Side-chain replacements in a nanobody directed at a DUF1971 protein

The surface covered by the nanobody consisted mainly of β-strands, together with adjoining loops and the N-terminal segment, and mixed aromatic and methionine side chains with polar groups. It belonged to a DUF1971 domain-containing protein from an unclassified Symbiopectobacterium.

Target sequence: MMISIPENYIHKYASTFWSHDSLPELVLGIHASKPGVYGSLSVMQGAVSYQVFSAADAPMPDSETRIEAGAFWVMTPDQWQRIAPLTEDSYFMIDFFADPEVKLQGFGLNKVLNVVERGIE

Starting nanobody sequence: QVQLVESGGGLVQAGGSLRLSCAASGFTFRSSNMYWYRQAPGKEREWVAAIVIYKENTRYADSVKGRFTISRDNAKNTVYLQMNSLKPEDTAVYYCNVNPPNSSKSQAGYWGQGTQVTVSA

Here is the predicted structure of the unmutated complex.
Amino acid sequence: MMISIPENYIHKYASTFWSHDSLPELVLGIHASKPGVYGSLSVMQGAVSYQVFSAADAPMPDSETRIEAGAFWVMTPDQWQRIAPLTEDSYFMIDFFADPEVKLQGFGLNKVLNVVERGIE
Amino acid sequence: QVQLVESGGGLVQAGGSLRLSCAASGFTFRSSNMYWYRQAPGKEREWVAAIVIYKENTRYADSVKGRFTISRDNAKNTVYLQMNSLKPEDTAVYYCNVNPPNSSKSQAGYWGQGTQVTVSA
């Protein structure tokens, strides 16, 4: 079954555009979105791997999905996940969506991700 | 359901300008990122420009930066690509692309049929 973002959800935050060498440490590590927050990973150049983990300290992902230029992937809430660039020219970004009633607080990615770091794009 | 229709292509001399339009329907336009890609004969499709709904973030491939401008008109459900200082290497079929937030169908995104741009020396 394909996963989609609920129709009534609205856009809450957009990341900056990331390249192979410009990923914030938060995204390079295993992380989770805040409750009820979906992401839409869009790849403009190259390819990335979207990885899902059973726990924040899991040594290996449970699954990996290759996302190529022109394609996107829906990131479901409450999953331990990581994005890994697969090509030197990788260029991508993430939009985040949630129920209109959800109020998100914080700076940068801390608005949408459950992490120990702050202020990262 | 999702429809994207590009227009505005044509034949132009090097140094000239063209404005492409992409009329969109079948999804919530104002909550979707819009992208332009192009494909020259015998080459892989390449990303050209992106416009993100949040704060009107725009980004461009290095080959077009400073010459091309992406914009959108939410009242008309239309995205534009203003192409200035055109070069023969800009010759390609130009496609608009969208990854709607509630799409359950495709990791490949949605594409128009394209519009031909030919730049003569």

All structures and effects described here came from computation, and none was measured experimentally. Residues were numbered sequentially along each chain, without an antibody numbering scheme. Each variant was made from, and compared with, the best design so far, termed the template.

The first variant combined Y35→F in CDR1 with S104→K, Q107→P and G109→D in CDR3. Y35 had hydrogen-bonded to target S42, Q107 had rested on target W73, and the other two had made only marginal contact. The modelled interface deteriorated sharply. The pose shifted, F35 could not form the S42 bond and P107 moved to target A71 and F72, so several changes may have contributed.

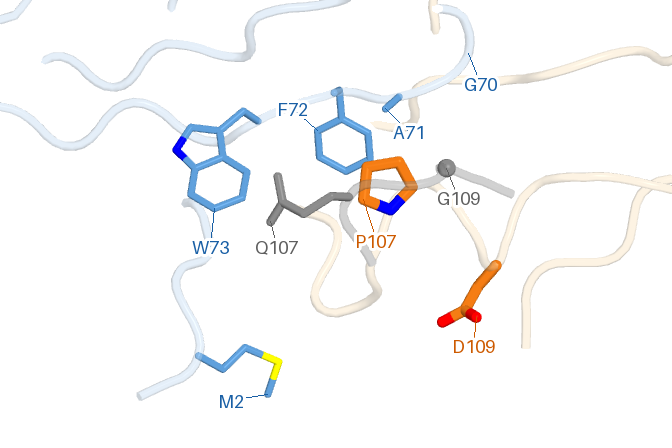
Q107→P and G109→D near target G70, A71, F72 and W73, with old side chains gray, new ones orange and target residues blue. Dashes in these pictures mark polar contacts in a single prediction; the discussion ignores those that don't recur across predictions.

Y35→K was next combined with Y54→R and R59→Y in CDR2 and S103→R in CDR3. The original residues had contacted target S42 and M44, H11, F17 and Y91, and F72, respectively. Predicted binding was greatly reduced. Hydrogen bonds to target S42 and Y91 disappeared along with several packing contacts, and the three new positive charges found no salt bridge to compensate.

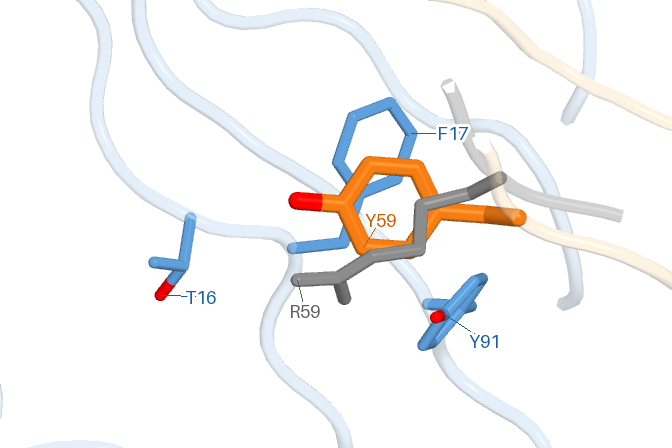
R59→Y with target T16, F17 and Y91.

The single replacement N97→L altered a CDR3 residue that had only grazed target G70. The modelled interface improved, and the variant became the template. Leucine lay against target G70 and F72, and binder Y35 also gained contact with F72, suggesting that a nonpolar side chain filled loosely packed space beside the ring.

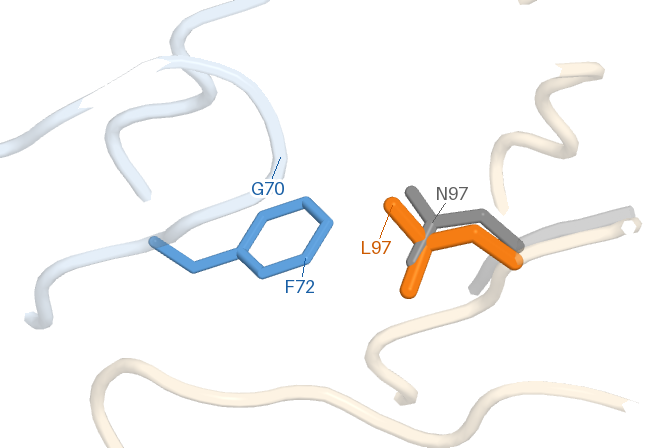
N97→L beside target G70 and F72.

N33→S in CDR1, A50→Y and I53→H in CDR2, and L97→P followed. N33 had bonded to target D95, A50 had skimmed target F17, I53 had met target H11, and L97 had covered target G70 and F72. Predicted binding fell steeply. Although Y50 and H53 added hydrogen bonds, P97 made no stable contact and framework Y37 lost two bonds to the target backbone. Proline may have disturbed the binder strand.

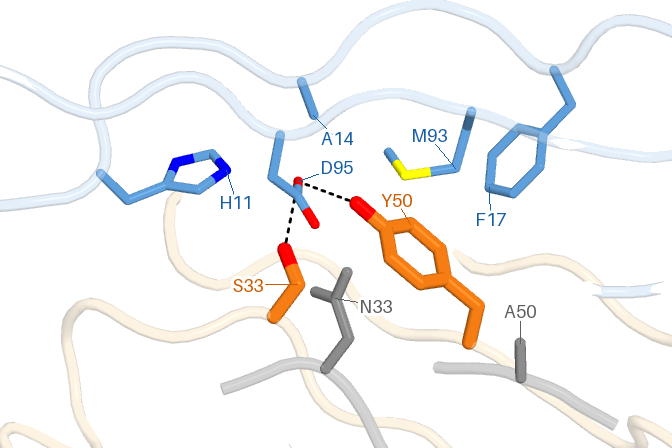
A50→Y and N33→S with target F17, M93 and D95.

Another variant carried I53→T, Y54→F, L97→A and S104→V. The first two positions had adjoined target H11, L97 had adjoined target G70 and F72, and S104 had brushed target M2. The modelled interface deteriorated markedly. F54 retained its contacts, but the shorter T53 and A97 no longer reached the target reliably, which probably cost packing.

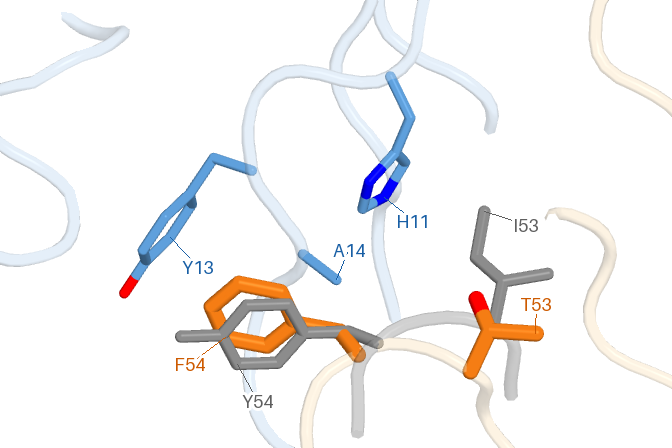
Y54→F and I53→T near target H11, Y13 and A14.

N33→H, R59→V, L97→I and G109→L replaced residues that had bonded to target D95, bonded to target Y91, covered target G70 and F72, and grazed F72, respectively. Predicted binding was severely reduced. No reliable pose emerged, so contacts could not explain the result.

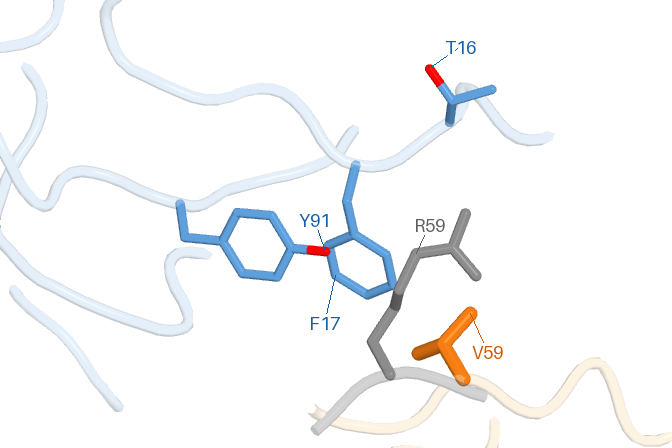
R59→V with target T16, F17 and Y91.

Within CDR3, N99→I, N102→Y, S103→H and A108→F were made together. N99 had contacted target F72 and N102 target E7, while the others had been peripheral. A large deterioration of the modelled interface resulted. Y102 reached target I5 and F97, but binder Y35 lost its S42 bond and Y37 a backbone bond, perhaps because the bulkier loop unsettled its neighbours.

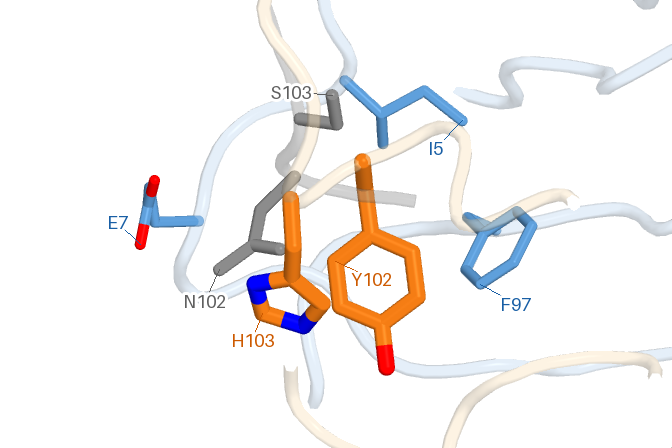
N102→Y and S103→H near target I5, E7 and F97.

N102→Y was also combined with V52→R, I53→M and Q107→N. N102 had touched target E7, V52 in CDR2 target F17 and M93, I53 target H11, and Q107 target F72 and W73. Predicted binding was improved, and all four replacements entered the template. R52 formed a salt bridge with target D95 and bonded to the backbone of target S15 and I94. Y102 spread over target I5, P6, E7 and F97 and bonded to the Y9 backbone. Both plausibly helped, although neither was tested alone.

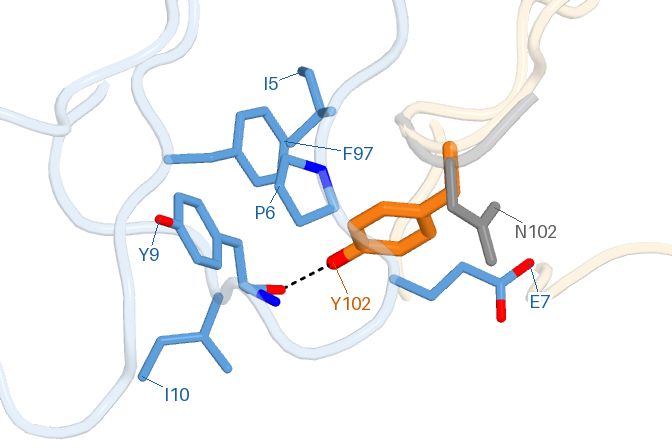
N102→Y among target I5, P6, E7, Y9 and F97.

The next variant comprised Y35→R, A50→S, Y54→K and G109→L. Y35 had engaged target S42, M44, F72 and M93, Y54 had lain against target H11, and the two small residues had scarcely reached the target. Predicted binding dropped substantially. No dependable pose was obtained, though a charge at position 35 would presumably have suited its largely nonpolar surroundings poorly.

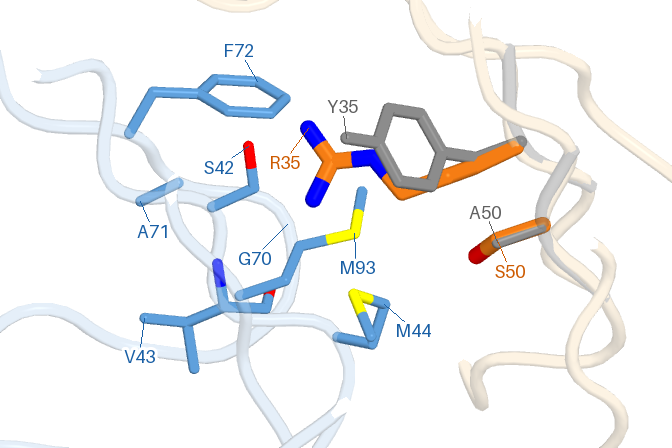
Y35→R and A50→S, laid onto the template's pose, near target S42, M44, F72 and M93.

The reversion R52→V accompanied V98→L, N99→T and S103→R. R52 had held target D95, S15 and I94, N99 had touched target F72, and the others had made slight contact. The modelled interface deteriorated greatly. Valine still met target F17 and M93 but could supply neither the salt bridge nor the backbone bonds, a likely part of the loss.

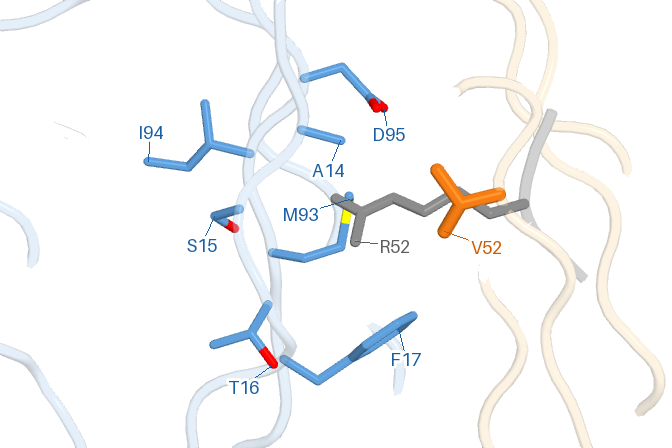
R52→V with target S15, F17, M93, I94 and D95.

L97→N, N99→H, S104→Y and K105→G then altered CDR3. L97 and N99 had both contacted target F72, S104 had grazed target M2 and S4, and K105 had lacked a stable partner. The modelled interface improved, making this variant the template. H99 bonded to target S42, both H99 and N97 bonded to the target G70 backbone, and Y104 covered target M2, I3 and S4. Leucine's earlier advantage thus seemed to depend on its neighbours.

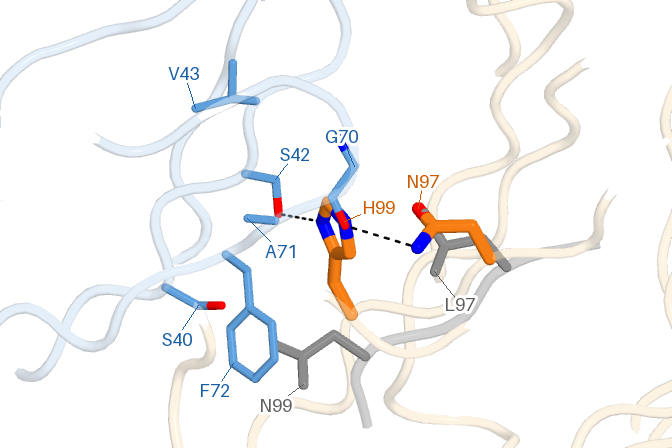
N99→H and L97→N near target S42, G70, A71 and F72.

Y54→F, P101→E, S106→D and N107→Y were introduced together. Y54 had met target H11 and A14, P101 had met target F97, and S106 and N107 had bonded to the backbone of target F72 and R66, respectively. Predicted binding was much reduced. Y107 took over the F72 bond from position 106, while binder Y102 lost its bond to target Y9, suggesting a less favorable loop arrangement.

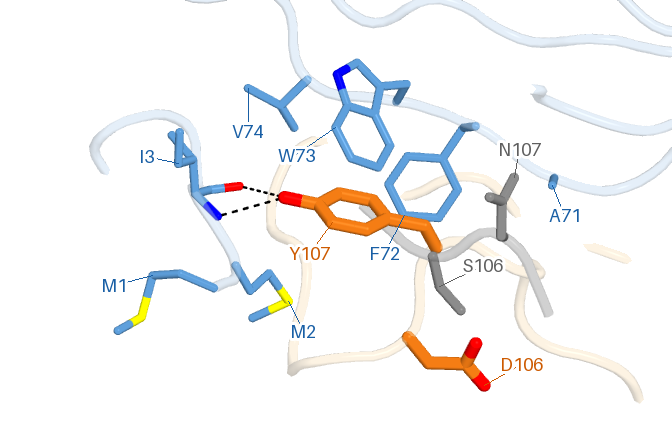
N107→Y and S106→D near target A71, F72, W73 and V74.

N33→T, R52→W, Y102→K and S103→A replaced two partners of target D95, the ring covering target residues 5 to 7, and a peripheral serine. The modelled interface suffered a large deterioration. T33 scarcely reached D95, W52 hydrogen-bonded to it without a salt bridge, and K102 gained a backbone bond but lost target P6. Weaker pairing with D95 was a plausible cause.

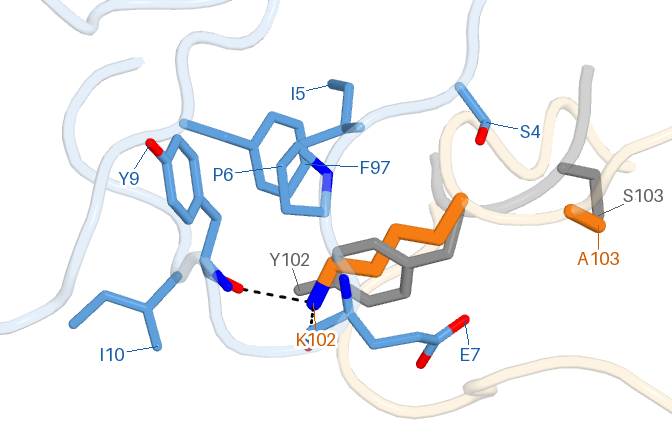
Y102→K and S103→A near target I5, P6, E7, Y9 and F97.

S31→I in CDR1 was joined by Y35→R, Y104→L and G105→A. Y35 had engaged target S42, M44 and M93, Y104 had covered the target's N-terminus, and the others had touched only lightly. Predicted binding declined strongly. R35 and L104 retained only glancing contacts, so the loss of two aromatic anchors probably contributed.

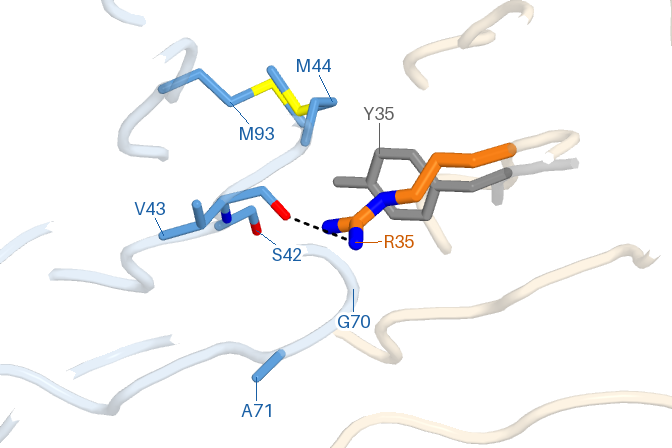
Y35→R near target S42, M44, G70 and M93.

H99→F alone replaced the histidine bonded to target S42 and the G70 backbone. The modelled interface deteriorated sharply. Phenylalanine lay against the same residues but formed neither bond, and binder N97 also lost hold of G70. The site therefore appeared to need the polar nitrogens of histidine as well as a ring.

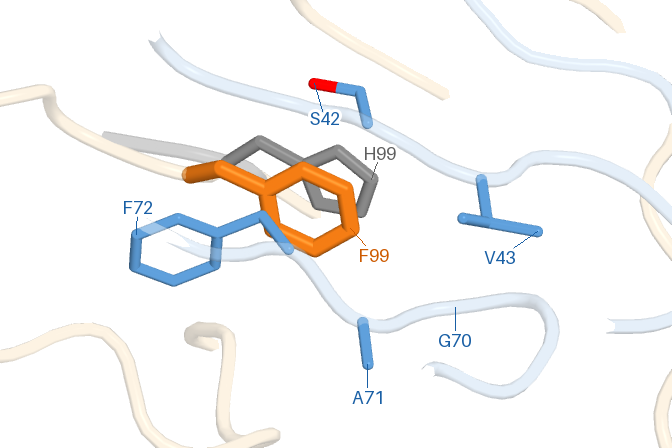
H99→F with target S42, G70, A71 and F72.

The best design overall carried V52→R, I53→M, N99→H, N102→Y, S104→Y, K105→G and Q107→N. Its interface was modelled with confidence, and its predicted binding was greatly improved over the start.

Final nanobody sequence: QVQLVESGGGLVQAGGSLRLSCAASGFTFRSSNMYWYRQAPGKEREWVAAIRMYKENTRYADSVKGRFTISRDNAKNTVYLQMNSLKPEDTAVYYCNVHPPYSYGSNAGYWGQGTQVTVSA

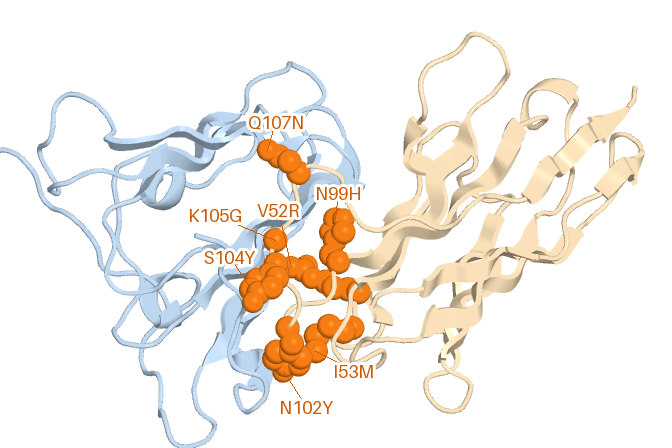
The final complex, with the target pale blue, the binder pale orange and side chains differing from the start as orange spheres.

Taken together, the predictions favored hydrogen-bonding rings at binder positions 35 and 99, tyrosine and histidine respectively, facing target S42. They favored arginine at 52 and asparagine at 33 for target D95, and tyrosines at 102 and 104 over the target's N-terminal segment. Framework Y37 and W47 supported the interface around target M44. Position 97 accepted leucine or asparagine according to context. The predictions disfavored a purely nonpolar ring at 99 and, less certainly because these came with other replacements, positive charge at 35, proline or alanine at 97, and larger residues in place of G109.